# Shaping a nanobody against a NUDIX hydrolase

The target is a NUDIX hydrolase, from an enzyme family that typically cleaves nucleoside diphosphate derivatives. The binding site spans a helix, neighbouring strands and loops, and part of the glycine-rich C-terminal tail.

Target sequence: MSDQSGTKSIYSGRVVSLEVQDGKWEIVRHAPAVSILLQNESGELLCVKQFRHAVNAYTTEVPAGLIDAGETPEAAARRELQEEAGLDADMTLLTQFYSSPGFSDEELFIFKATNARESRLEMDEDEDIEVVWLRPETILSGLRDGSIKGSAATVTAALLALTGAPPASGMGAKVDQQGGDQQGRGQEGKGQEGRH

Starting nanobody: QVQLQESGGGLVQPGGSLRLSCAASGFTLSSYWNYWVRQAPEKGLEWVSTIYHNGYYKYYKDSVKGRFTVSRDNAKNTLYLQMNSLKPEDAAQYYCATDDYSSSSIDYRGQGTQVTVSS

Modelled complex:
């Protein structure tokens, strides 16, 4: 982390740090995160209910988690889905955006999951999470009338499920060859590498 | 055509330094995450470093923290890896890569550049 003139670190924690720039800009530093849009055959979205201490309430959200060091966003999405729901899937980026740029640099990546199949990872940390399936319309109406508390990623996922996702911007529909498998394309230590 | 071309490798003694470069063409590096990986003979790819598209977050494999620094010059569309205090364990073919979010594996590498550390 670079030291910048006029920046004062206030707190450095496990998940966030807080700094003040030029004596006035309060910035919460937060690593990027992924969220997963997975629909079943009935069109319901996979959600989790969990208690969120920051808002002192149970929320209903699409699965989400932080991107680990050395991990690509797509690999993080696959891992989080495995951890929270016991499923692996093919992942396609739908959108990315800042969650609250007025004070935080957190960026969210929303992936659409398809071709889901069972794939077990450790599930112990999910004891406090309830998996639920809800139609996008139910999610949005619940948010509007207050019966569901959710997140920006969950609103976005529900709207994309109803209206269709725009194509993700890629590097010109992916590199046509430059670094392909001929260079030892492989598993980054996990960190599944991004690709062209 | 999207291309990545690595350079700057060479032979150094333990404790020496090298700066690797990765010139990108056909796309903008700062639109994506960029990273360095390496491969020693008969070993799989090993992740070394990542720089976030906005340049703020930089991550390093534990064994290179404090010795390696990733950076990017957006005007030149070029990624760098400054490697200091090189050890024999760092000898490898080094590749840069860019994540287009469509795969869990690292794709789209050039020919790489060889780093050799002789004792």
């Amino acid at each position: 982390m670079s030291d910048q003139s006029g920046t004062k670190s206030i707190y450095s924690g496990r998940v966030v740090s807080l700094e003040v720039q030029d004596g006035k800009w309060e910035i919460v530093r937060h690593a990027p995160a992924v969220s997963i849009l997975l629909q079943n055959e009935s069109g319901e979205l996979l959600c989790v209910k969990q208690f969120r201490h920051a808002v002192n309430a149970y929320t209903t959200e699409v699965p989400a988690g932080l991107i680990d060091a050395g991990e690509t966003p797509e690999a993080a999405a696959r891992r989080e889905l495995q951890e929270e729901a016991g499923l692996d899937a093919d992942m396609t980026l739908l959108t990315q955006f800042y969650s609250s740029p007025g004070f935080s640099d957190e960026e969210l990546f929303i992936f659409k999951a398809t071709n889901a199949r069972e794939s077990r990872l450790e599930m112990d940390e999910d004891e406090d999470i309830e998996v639920v399936w809800l139609r996008p319309e139910t999610i949005l109406s619940g948010l509007r009338d207050g019966s569901i508390k959710g997140s920006a990623a969950t609103v976005t996922a529900a709207l994309l499920a109803l209206t269709g996702a725009p194509p993700a911007s890629g590097m010109g529909a992916k590199v046509d060859q430059q670094g392909g498998d001929q260079q030892g394309r492989g598993q980054e230590g996990k960190g599944q590498e991004g690709r062209h | 055509q999207v291309q990545l071309q690595e350079s700057g490798g060479g032979l150094v003694q333990p404790g020496g330094s090298l700066r690797l470069s990765c010139a990108a063409s056909g796309f903008t590096l700062s639109s994506y995450w960029n990273y360095w990986v390496r491969q020693a003979p008969e070993k799989g790819l090993e992740w070394v470093s990542t720089i976030y598209h906005n340049g703020y977050y930089k991550y390093y494999k534990d064994s290179v923290k404090g010795r390696f620094t990733v950076s990017r010059d957006n005007a030149k569309n070029t990624l760098y890896l400054q490697m200091n205090s090189l050890k024999p364990e760092d000898a490898a073919q080094y590749y840069c890569a860019t994540d287009d979010y469509s795969s869990s594996s690292i794709d789209y590498r050039g020919q790489g550049t060889q780093v050799t550390v002789s004792s």

Numbering runs sequentially along each chain and follows no antibody scheme. All structures and effects on binding described here are computed, not measured. Each design modifies the best design so far, and every replacement is in the binder.

## H53Y

Q: H53 in CDR2 hydrogen-bonds to target E107. What happens with tyrosine here?

A: Predicted affinity is much lower, and no reliable binding pose emerges. The longer side chain may not fit where histidine reaches the carboxylate. H53 stays.

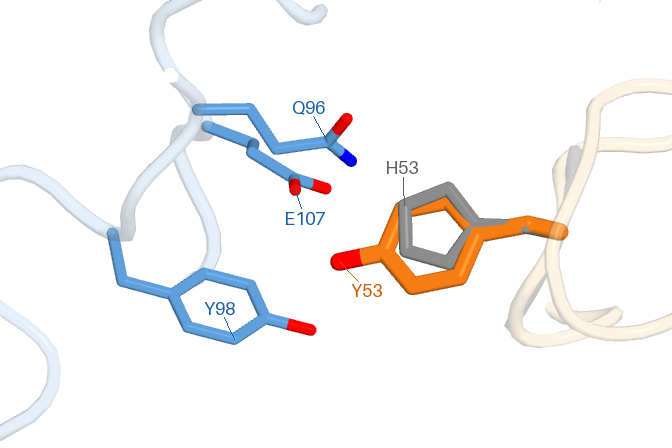
H53Y near target Q96, Y98 and E107, with the old side chain gray, the new one orange and target residues blue. Here and below, any dashes link polar atoms that lie close in one sampled model; the text goes by what most predictions agree on, which may be fewer bonds.

## Y57T and D107V

Q: Y57 in CDR2 hydrogen-bonds to target D105 and the H30 backbone, and rests against A31. D107 in CDR3 has no stable partner. How do threonine and valine fare?

A: The pair is rejected, with far lower predicted affinity and an uncertain pose. Threonine probably cannot span tyrosine's contacts, though either replacement could be responsible.

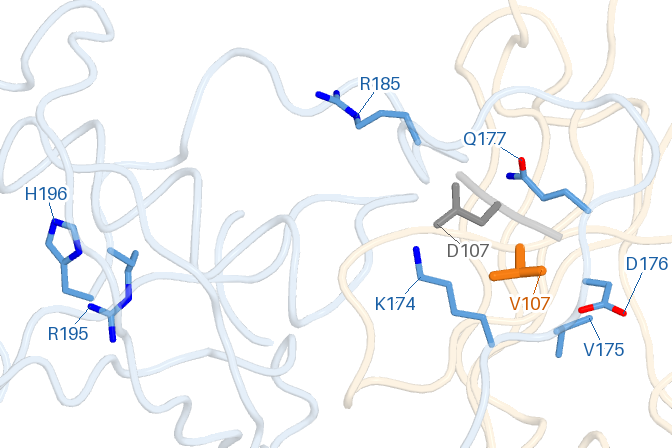
D107V with target K174, V175 and R185.

## F27L and Y57F

Q: F27 in CDR1 lies against target M171, while binder Y57 bonds to target H30 and D105. What if F27L removes a ring and Y57F a hydroxyl?

A: Predicted affinity falls sharply, and neither is kept. The binder cannot be placed reliably. Losing the hydroxyl's hydrogen bonding could matter, as could poorer packing against methionine.

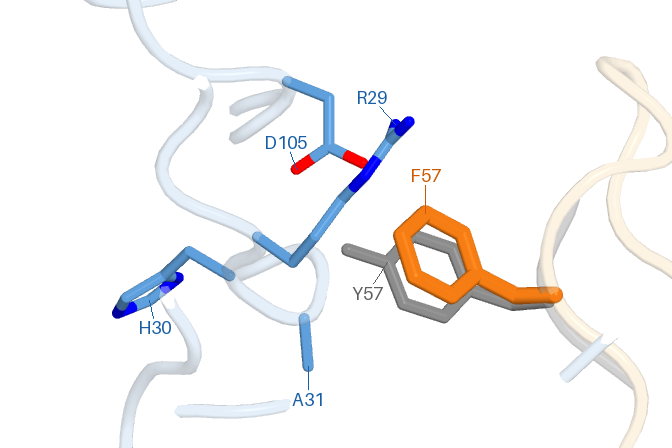
Y57F with target R29, H30, A31 and D105.

## Y35L

Q: Y35 in CDR1 only grazes target T72. How does leucine compare?

A: Predicted affinity is lower, so tyrosine remains. The new pose is uncertain, and so faint an original contact does not explain the loss.

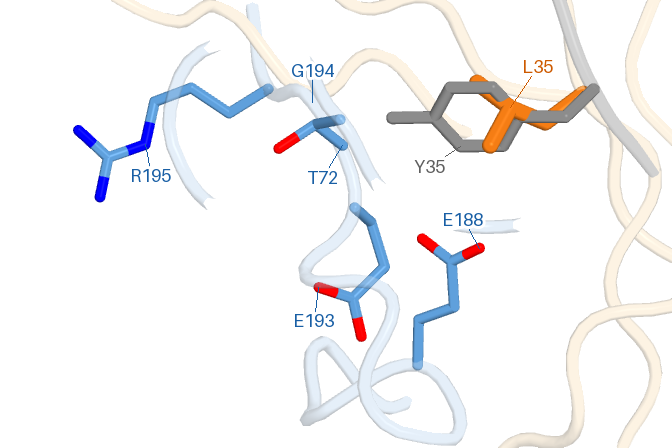
Y35L with target T72 and E188.

## I106P and D107V

Q: In CDR3, I106 brushes target R185 and D107 has no lasting contact. What do proline and valine do?

A: They lower predicted affinity and are discarded. No dependable pose is found. Proline may constrain the loop unfavourably, but its effect is not isolated.

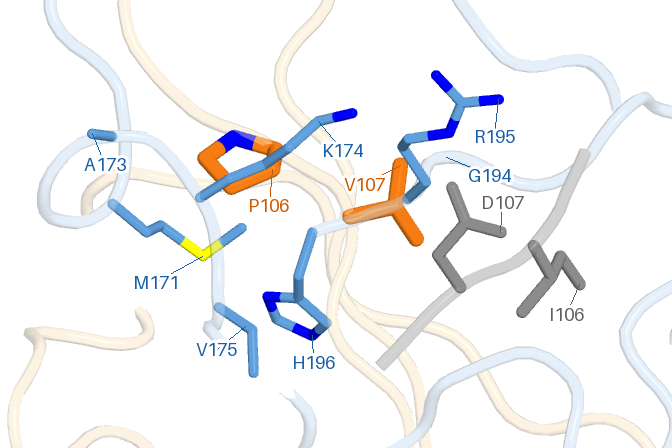
I106P and D107V with target M171, K174 and V175.

## S104F

Q: S104 in CDR3 hydrogen-bonds through its backbone to target E74. What follows from phenylalanine here?

A: Predicted affinity drops and the pose is unresolved, so serine stays. A bulky ring might displace the backbone that makes this bond.

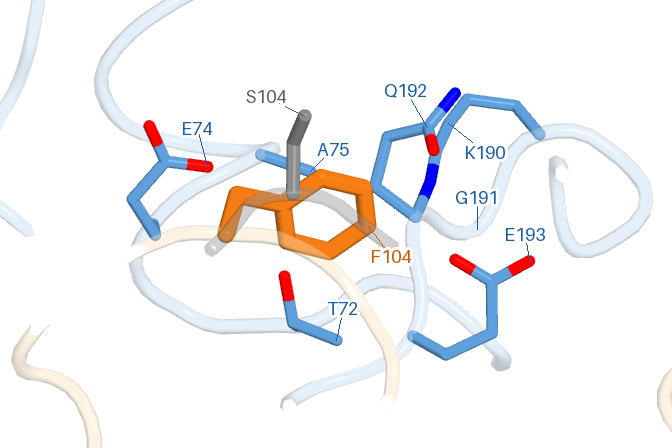
S104F with target T72, E74 and A75.

## Y101D

Q: Y101 in CDR3 sits against target P73, L93 and F109. How does aspartate fare?

A: This design has lower predicted affinity, lacks a clear pose and is set aside. A short, charged side chain probably suits this hydrophobic patch poorly.

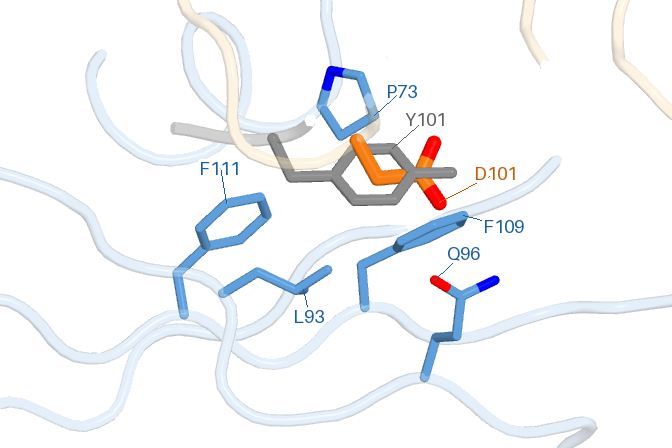
Y101D with target P73, L93 and F109.

## I106Y

Q: I106 in CDR3 makes only glancing contact with target R185. What does tyrosine change?

A: Predicted affinity is higher, making this the best design so far. Y106 hydrogen-bonds to the target's G70 backbone and packs against T72. As the pose shifts, binder W33 gains contact with target F109, while binder Y52 loses its bond to target E107. Tyrosine plausibly helps by offering this target loop both a ring and a hydrogen-bond donor.

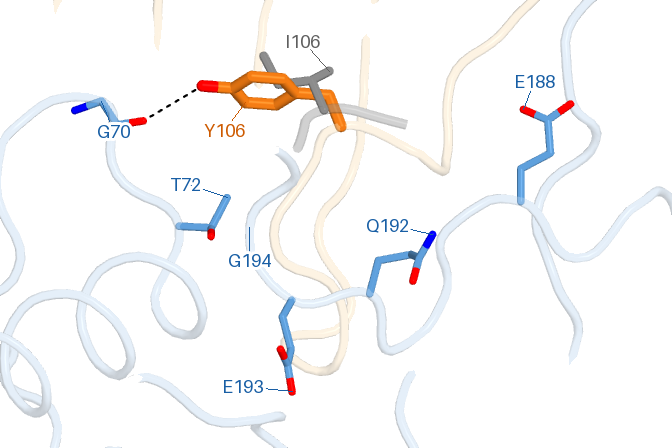
I106Y with target G70 and T72.

## D100T and S102Y

Q: In CDR3, D100 rests on target M171 and S102 skims target M91. What about threonine and tyrosine, respectively?

A: Much lower predicted affinity rules out the pair. Without a trustworthy pose the cause is unclear, although lost charge or added bulk could disturb the loop.

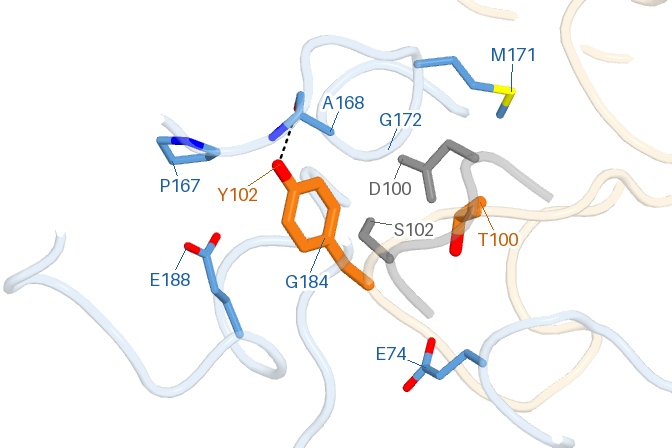
D100T and S102Y with target E74 and M171.

## D99I and D107I

Q: In CDR3, D99 contacts target T72 and P73, and D107 lightly touches target R185. What if both become isoleucine?

A: Predicted affinity is lower, and both aspartates stay. I99 retains only T72, and I107 finds no steady partner. The pose shifts, and binder S104 and Y106 lose their hydrogen bonds to target E74 and G70, respectively, which may account for the decline.

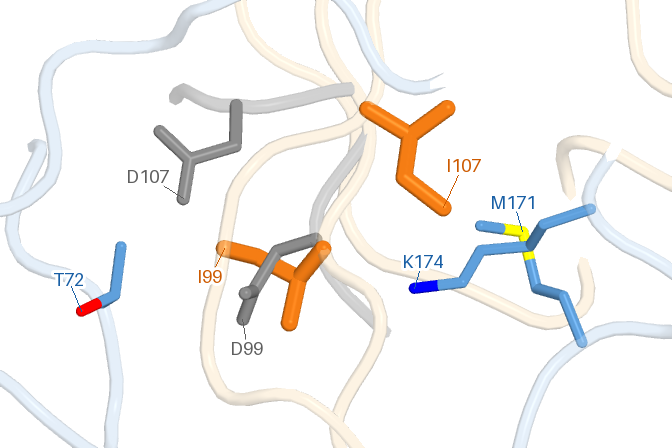
D99I and D107I with target T72, M171 and K174.

## Y101P and S104M

Q: Binder Y101 covers target P73, L93 and F109, while binder S104 bonds to target E74 through backbone and side chain. How do proline and methionine compare?

A: The pair lowers predicted affinity and is dropped. In a shifted pose, P101 touches target L93 and G170, and M104 meets E74 without hydrogen bonds. Both the lost aromatic packing and the lost bonds may contribute.

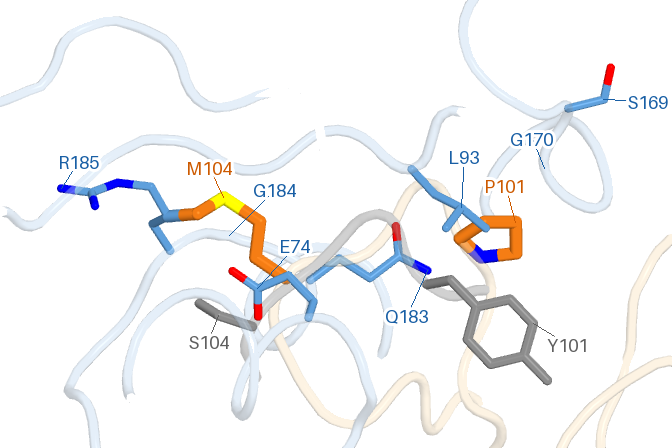
Y101P and S104M with target E74, L93 and G170.

## W33F

Q: W33 in CDR1 nestles against target P32, I67, P73 and F109. What happens with the smaller phenylalanine?

A: Predicted affinity rises, and W33F joins I106Y. F33 keeps just I67 and P73. The pose adjusts: binder Y57 gains packing against target H30 and A31, and the binder's S103 backbone bonds to target T72, which binder Y35 stops touching. The smaller ring may let neighbouring residues settle closer.

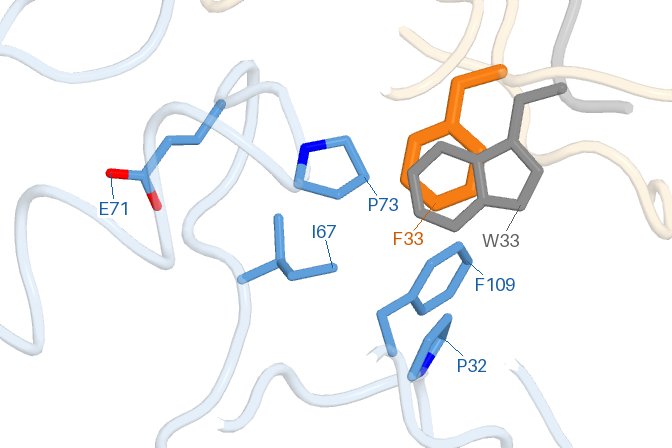
W33F with target P32, I67, P73 and F109.

## D107V and Y108R

Q: In CDR3, D107 grazes target M171 and Q183, and Y108 now has no consistent contact. What do valine and arginine bring?

A: Higher predicted affinity carries both forward. V107 packs against target M171, while R108 just reaches target Q178 and D181. With a shift in pose, binder H53 gains target F109 and binder D99 gains target P73. Valine may suit the nonpolar methionine and arginine the nearby acid, but their contributions cannot be separated.

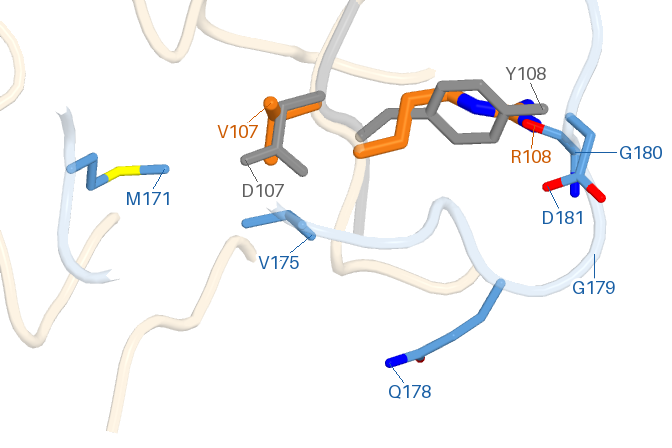
D107V and Y108R with target M171, Q178 and D181.

## Y56W and V107W

Q: Y56 in CDR2 leans on target R29, and V107 in CDR3 on target M171. What if both become tryptophan?

A: Predicted affinity is far lower, so neither is adopted. W56 still meets R29, but W107 contacts target T72 in a shifted pose. Binder V2 and T98 also lose M171, and binder D99 loses target P73. The added bulk may disrupt packing around the target's tail.

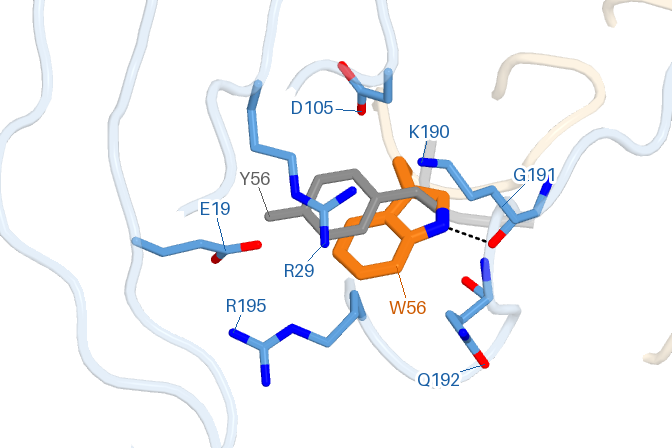
Y56W with target E19, R29 and D105.

## Y59H and R108D

Q: Y59 in CDR2 contacts target A69, and R108 in CDR3 brushes target Q178 and D181. How do histidine and aspartate fare?

A: With predicted affinity lower, the best design so far stands. The binder adopts a different pose, where H59 still touches A69 and D108 has no stable contact. Repulsion from D181 or poorer packing by the smaller ring could be involved.

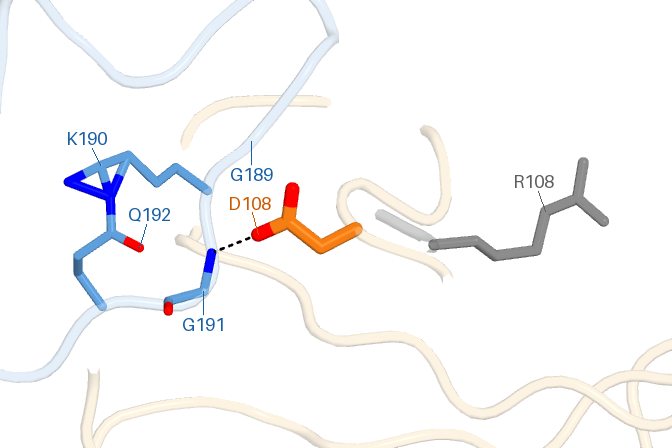
R108D with target K190 and Q192.

## Y57T and Y106I

Q: Binder Y57 bonds to target D105 and the H30 and A31 backbones, and binder Y106 to the target's G70 and G184 backbones. What follows from threonine at 57 and a return to isoleucine at 106?

A: Predicted affinity falls steeply, no convincing pose remains, and both tyrosines stay. Threonine is short and isoleucine's side chain cannot hydrogen-bond, so two anchors are probably weakened together.

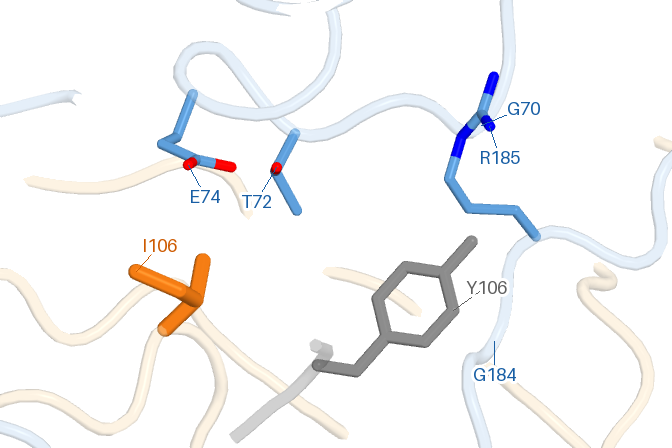
Y106I with target G70, T72 and G184.

## The resulting design

The best design overall carries W33F, I106Y, D107V and Y108R. Its predicted affinity is much higher than that of the starting nanobody, and its interface is modelled with moderate confidence.

Final sequence: QVQLQESGGGLVQPGGSLRLSCAASGFTLSSYFNYWVRQAPEKGLEWVSTIYHNGYYKYYKDSVKGRFTVSRDNAKNTLYLQMNSLKPEDAAQYYCATDDYSSSSYVRRGQGTQVTVSS

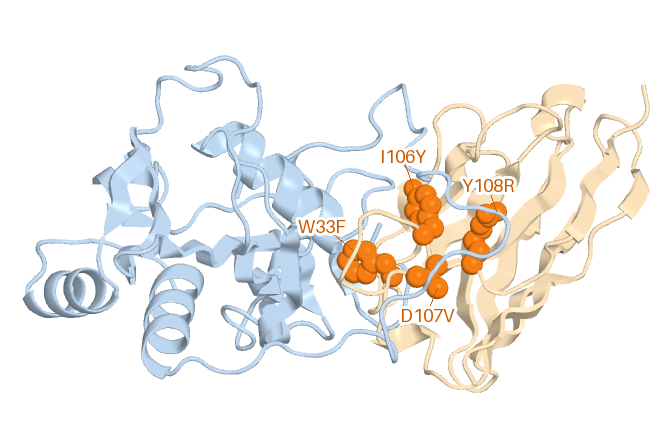
The whole complex, with the target pale blue, the binder pale orange and the side chains of W33F, I106Y, D107V and Y108R as orange spheres.

## What this target wants from a binder

Around the target's helix and the loop before it, the predictions favor aromatics of suitable size: phenylalanine over tryptophan at binder position 33, against I67 and P73; tyrosine at 101, over P73, L93 and F109; and tyrosine at 106, reaching the G70 backbone.

They also favor well-placed polar partners for the target's acids: binder H53 for E107, S104 for E74 and Y57 for D105. Y57 is only ever replaced alongside another residue, but each such design has much lower predicted affinity.

In the tail, target M171 gathers binder V2, F27, Y32, T98 and V107. Valine at 107 is favored together with arginine at 108, although it does not rescue designs carrying Y57T or I106P.

The predictions argue against aspartate at 101, leucine at 35 and larger aromatics at 53 or 104. Paired replacements suggest, less certainly, avoiding proline at 101 or 106, tryptophan at 56 or 107, and negative charge at 108.